Interviewer: The target is translation initiation factor IF-3 from Clostridium.

Target sequence: MAYEKELDLVMISPNANPPVCKIMDLGKYIYEQSKKEKEAKKKQKVTTLKEIRCSLTIEENDIAIKAKNARKFLLDGDKVKITVRFKGREAQLGHIGQRILENFVSKLEDVCVVEKPAKHEGRNMTMVVGPKKA

Starting nanobody, numbered sequentially along the chain: QVQLVETGGGLVQAGGSLRLSCATSGFISRSYEMGWYRQAPGKERELVASIFGTGSTFYADSVKGRFTISRDNAKNTISLEMNSLKPDDTAVYYCNIEDFGLGGSTNWGQGTQVTVSS

Computed backbone of the complex, before any changes:
Amino acid sequence: MAYEKELDLVMISPNANPPVCKIMDLGKYIYEQSKKEKEAKKKQKVTTLKEIRCSLTIEENDIAIKAKNARKFLLDGDKVKITVRFKGREAQLGHIGQRILENFVSKLEDVCVVEKPAKHEGRNMTMVVGPKKA
Amino acid sequence: QVQLVETGGGLVQAGGSLRLSCATSGFISRSYEMGWYRQAPGKERELVASIFGTGSTFYADSVKGRFTISRDNAKNTISLEMNSLKPDDTAVYYCNIEDFGLGGSTNWGQGTQVTVSS
Repeated sequence: MAYEKELDLVMISPNANPPVCKIMDLGKYIYEQSKKEKEAKKKQKVTTLKEIRCSLTIEENDIAIKAKNARKFLLDGDKVKITVRFKGREAQLGHIGQRILENFVSKLEDVCVVEKPAKHEGRNMTMVVGPKKA
Repeated sequence: QVQLVETGGGLVQAGGSLRLSCATSGFISRSYEMGWYRQAPGKERELVASIFGTGSTFYADSVKGRFTISRDNAKNTISLEMNSLKPDDTAVYYCNIEDFGLGGSTNWGQGTQVTVSS
């Protein structure tokens, strides 16, 4: 019987009613699916996550300089994580940290979308912005 | 300059609700934060809630889960929905706009009294 030679019944549409199945070589099917996934990953543009760090005492000129750097990363297709670091009692000043992050975004509105809003985690407050998409 | 007019203050029993509104007029830059501060007798003015140009919000710990800030861009208003009010919420509530770019400025309303009786 040819059916003893490495052929399998494979469910390809399990949610159909009735389910759709095909007789095929399962090993070949798995190999081809894995190959498709590898080829898709190779064609995917590598997006990196750049980080920009600042303190609560950052001044407006320094914000502008760092925002200019963030703009370059965004125009290159990278995501940017903007981190405000707190020292000592500064951890109670989350509102000021959020204001700094919002100031950054205000300078980048034409090139970014906010992907992760400001979040206070321990001694850091972070926001992630990504490139605007068509 | 920016003009701010608060409404909605009043007297309410503990556990009750109020909705404050703030109408704005005049020029508002792109780098702004709008919000509500409050000042009780003998205390310093404190931030209650704010909303940024991006729509992001910030709440003081003392009001989280009870107060909600919202913005109506079409009417140039912000609102503060205050639920589960406590006597400790008694204060004059001030609407505020802060421009935090270069040459930034702060604008305040006249304030509206909120009194929460036990």

Designer: Every structure and outcome here is a prediction, with no binding measurements behind it.

Interviewer: What happens with S to R at position 56, in the binder's CDR2?

Designer: It is predicted to be deleterious. The serine hydrogen-bonds to E102 on a target helix. Arginine could in principle pair with that glutamate, but the model cannot place this variant reliably. A short hydroxyl side chain may fit where a long one does not.

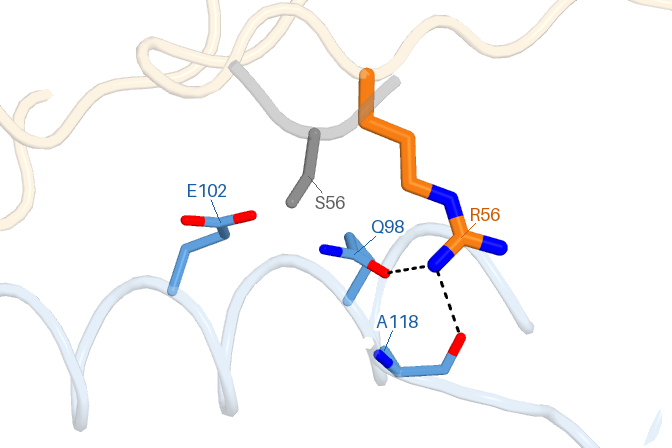
S to R at binder position 56 near target Q98, E102 and A118, with the old side chain gray, the new one orange and target residues blue. Each close-up shows one of several predicted models, with close polar atoms joined by dashes; the text goes by what most predictions agree on, which may be fewer bonds.

Interviewer: And F to R at position 52, in the same loop?

Designer: Predicted affinity falls. The phenylalanine lies against target Q98, R99 and E102, and with arginine the binding pose becomes uncertain. I infer that a flexible, charged chain is a poor substitute for the flat ring.

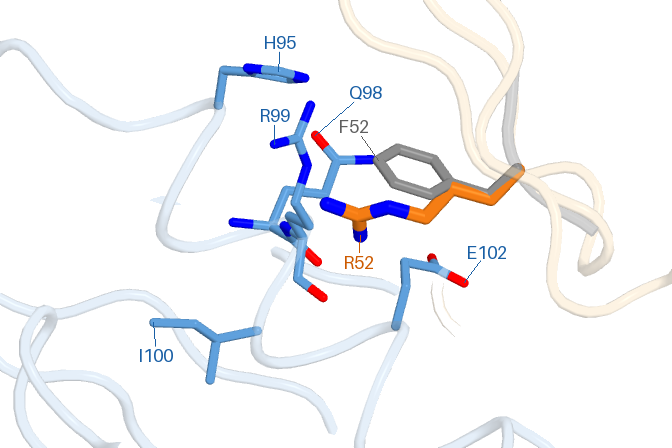
F to R at position 52, overlaid on the earlier pose, with target H95, Q98, R99 and E102.

Interviewer: What about F to W at position 52?

Designer: That variant comes out behind in the prediction, with no dependable placement. Tryptophan is still aromatic, but its larger ring system may not fit the surface that phenylalanine covers.

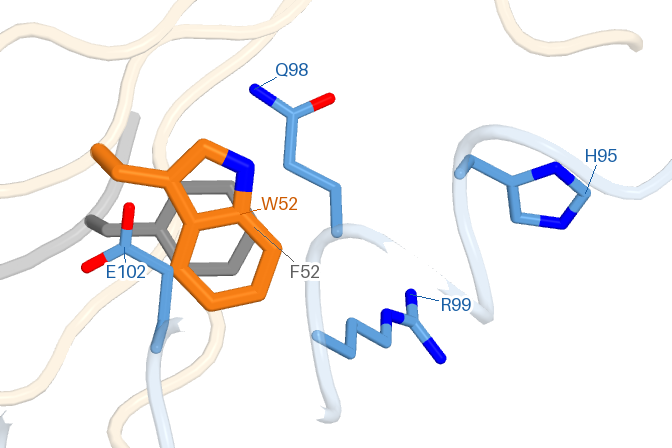
F to W at position 52, with target H95, Q98, R99 and E102.

Interviewer: How does S to E at position 56 fare?

Designer: It is less likely to bind, by the model. The serine's hydrogen bond to target E102 gives way to an unsettled pose. Charge repulsion could contribute, but arginine also does worse, so the shared problem is plausibly replacing a small hydroxyl with a long side chain.

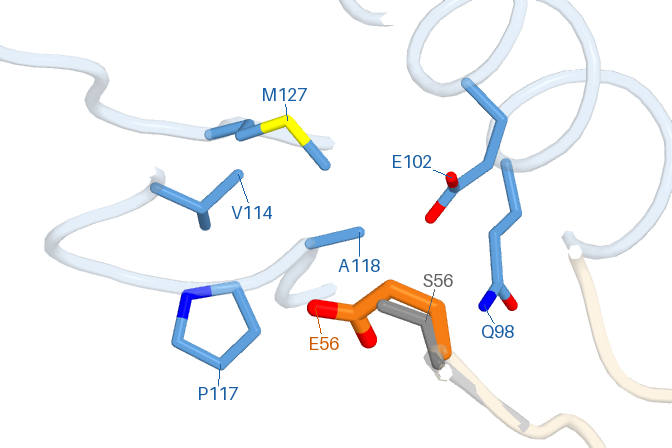
S to E at position 56, overlaid on the earlier pose, with target Q98, E102, V114 and P117.

Interviewer: In CDR3, what does F to S at position 100 do?

Designer: The mutation is predicted to be deleterious. This phenylalanine rests against target E102 and N103, whereas the serine variant has no trustworthy pose. Serine probably offers too little nonpolar surface to cover that part of the helix.

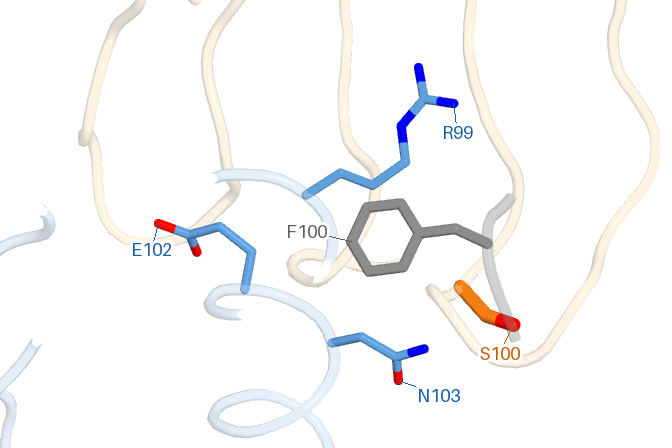
F to S at position 100, overlaid on the earlier pose, with target R99, E102 and N103.

Interviewer: And T to I at position 57, in CDR2?

Designer: Predicted affinity drops. The threonine makes a backbone hydrogen bond to target Q98. Isoleucine has the same backbone atoms, yet the model becomes unsure how the proteins meet, so that contact alone does not explain the result.

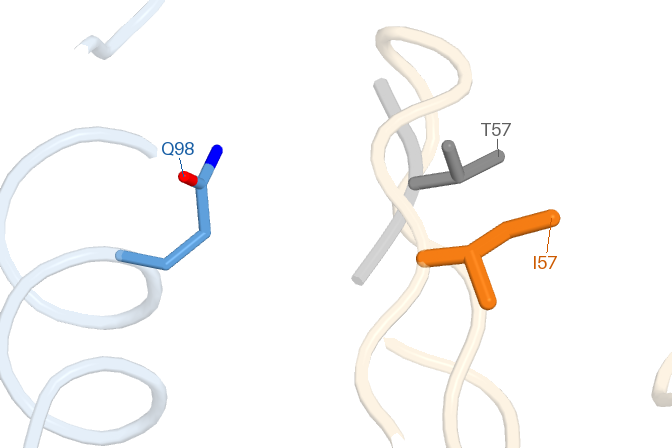
T to I at position 57, with target Q98.

Interviewer: What about F to I at position 100?

Designer: It comes out far ahead in the prediction and becomes the working design. Isoleucine keeps the contacts with target E102 and N103, reaches target R99, and adds a backbone hydrogen bond to N103. The binder's E98 loses its packing against R99. A compact, branched hydrophobe may let the loop sit closer than the ring does, while supplying the bulk that serine lacks.

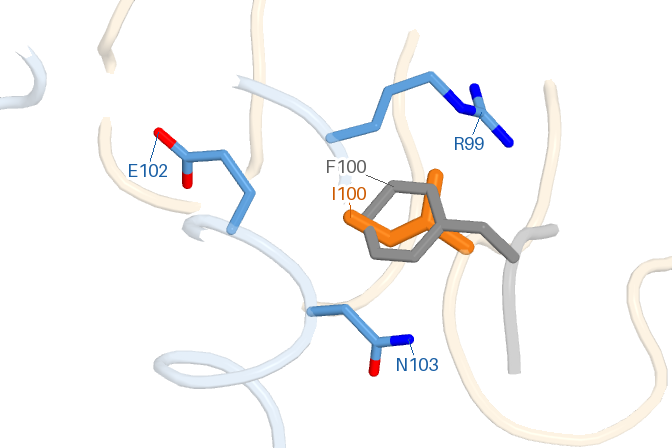
F to I at position 100, with target R99, E102 and N103.

Interviewer: With that carried forward, what does R to H at position 30, in CDR1, do?

Designer: It is predicted to be neutral, so arginine stays. Arginine touches E109 in a target loop and forms a salt bridge with it. Histidine keeps the touch without the bridge, which suggests that this ion pair contributes little.

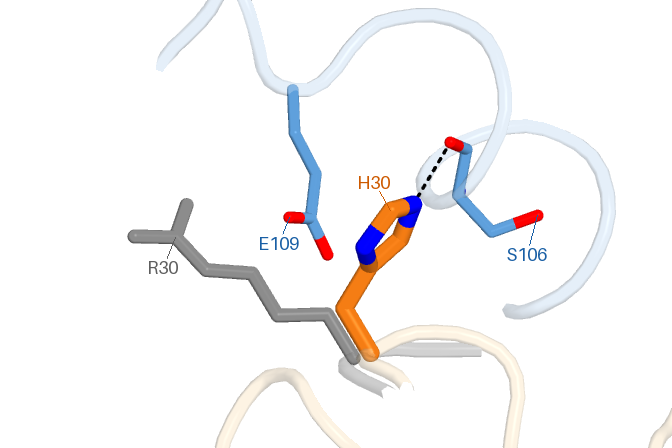
R to H at position 30, with target S106 and E109.

Interviewer: And F to G at position 52?

Designer: Predicted affinity falls sharply. Glycine removes the ring lying across target Q98, R99 and E102, and the model finds no convincing arrangement. It probably leaves a gap and may also loosen CDR2.

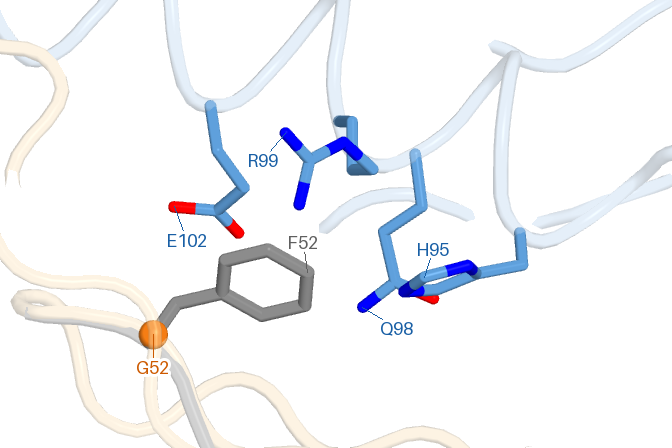
F to G at position 52, overlaid on the earlier pose, with target H95, Q98, R99 and E102.

Interviewer: How about G to K at position 101, in CDR3?

Designer: This variant is more likely to bind, by the model, and takes over as the working design. Glycine only grazes target E60 and N103, while lysine settles against E60. The binder's E98 regains its packing against target R99, binder D99 adds a backbone hydrogen bond to that arginine, and binder L102 reaches target E59. A positive charge plausibly suits this acidic patch, although no salt bridge from the lysine is predicted.

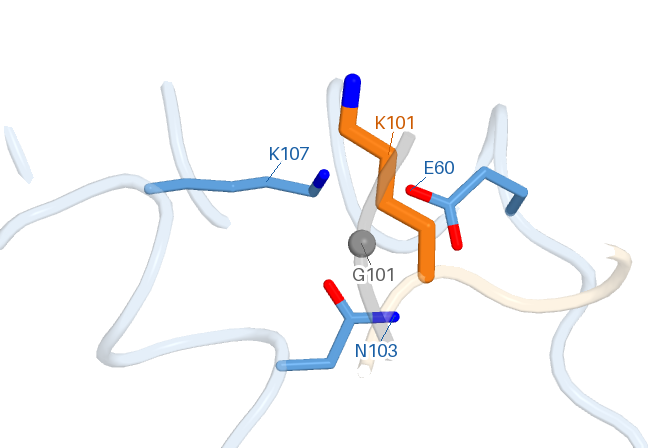
G to K at position 101, with target E60, N103 and K107.

Interviewer: What does F to L at position 52 do?

Designer: It is predicted to be strongly deleterious. The ring's contacts with target Q98, R99 and E102 give way to a doubtful pose, even though leucine is hydrophobic. Taken with arginine, tryptophan and glycine, this suggests a need for phenylalanine's particular size and flat shape.

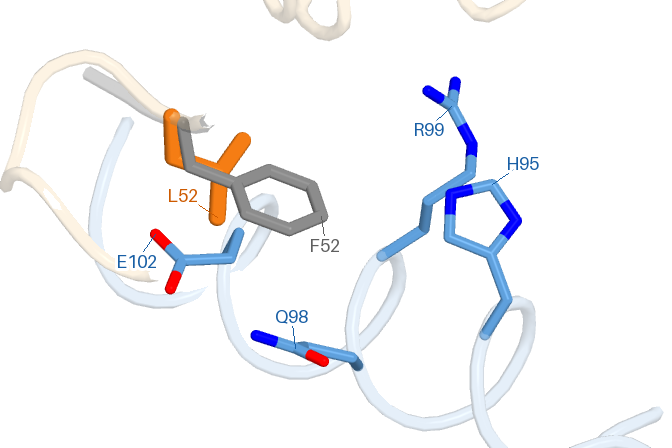
F to L at position 52, overlaid on the earlier pose, with target H95, Q98, R99 and E102.

Interviewer: And R to K at position 30?

Designer: Predicted affinity is about unchanged, and the working design keeps arginine. Here arginine only brushes target E109, and lysine does the same. As with histidine, the position seems peripheral.

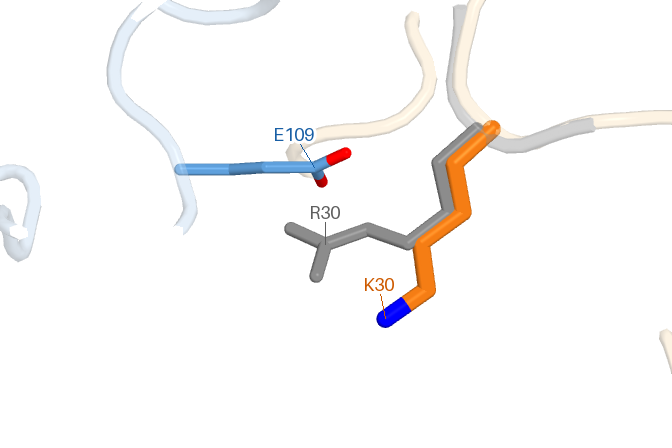
R to K at position 30, with target E109.

Interviewer: What happens with G to N at position 55, in CDR2?

Designer: It comes out far behind in the prediction. The glycine has no lasting contact with the target, yet asparagine leaves the pose unresolved, so direct contacts give no explanation. Glycine may permit a turn that positions the binder's T54 and S56 against target E102.

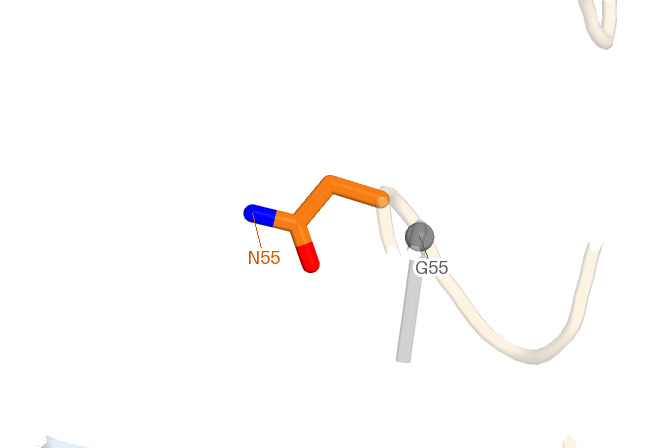
G to N at position 55, overlaid on the earlier pose.

Interviewer: How does T to L at position 57 fare?

Designer: It is less likely to bind, by the model. Leucine preserves the backbone hydrogen bond to target Q98, and binder E33 gains packing against target H95. However, binder T54 loses contact with target V105, and binder I100 loses its backbone hydrogen bond to target N103. Since isoleucine also does worse, threonine's smaller size or hydroxyl may help the loop.

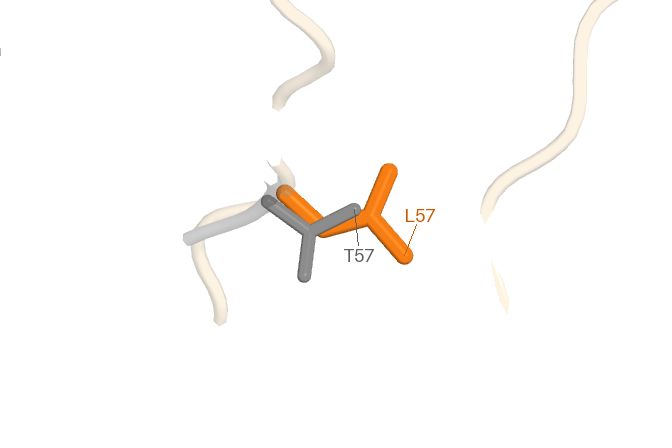
T to L at position 57.

Interviewer: And G to S at position 53, also in CDR2?

Designer: The mutation is predicted to be beneficial and joins the working design. Neither residue makes a steady contact with the target. Binder E33 gains packing against target H95, while binder T54 loses target V105 and binder I100 loses its backbone bond to target N103. Those same shifts accompany leucine at 57, with the opposite outcome, so they do not explain the gain. Serine may steady the loop, but that is an inference.

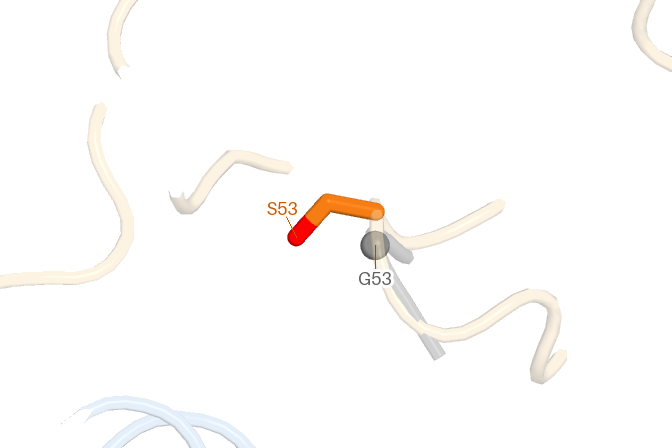
G to S at position 53.

Interviewer: Which design is best overall?

Designer: The one combining F to I at position 100, G to K at position 101 and G to S at position 53. It comes out far ahead of the start in the prediction, with a confidently modelled interface.

Final sequence: QVQLVETGGGLVQAGGSLRLSCATSGFISRSYEMGWYRQAPGKERELVASIFSTGSTFYADSVKGRFTISRDNAKNTISLEMNSLKPDDTAVYYCNIEDIKLGGSTNWGQGTQVTVSS

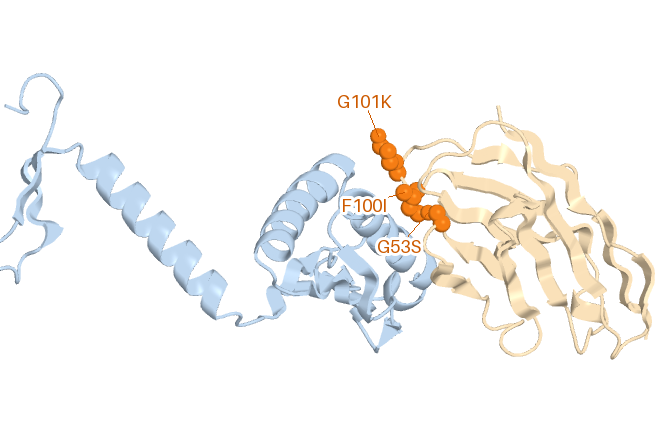
The final complex, with the target pale blue, the binder pale orange and side chains that differ from the start as orange spheres.

Interviewer: What does this target want from a binder?

Designer: The predictions favor a close fit along the target helix bearing H95, Q98, R99, E102 and N103. On the binder, that means phenylalanine at 52, a compact, branched hydrophobe at 100, and small hydroxyl side chains at 54 and 56 that hydrogen-bond to target E102. Binder E33 and E98 form salt bridges with target R99, and binder L47 and F58 meet target H95, though these positions and 54 are not varied here. Against the target's acidic E59 and E60, the model favors lysine at binder position 101, beside L102.

Within CDR2, the predictions also favor serine at 53, glycine at 55 and threonine at 57, while position 30 in CDR1 accepts arginine, histidine or lysine. They argue against replacing the ring at 52, long charged side chains at 56, larger hydrophobes at 57, asparagine at 55 and a small polar residue at 100.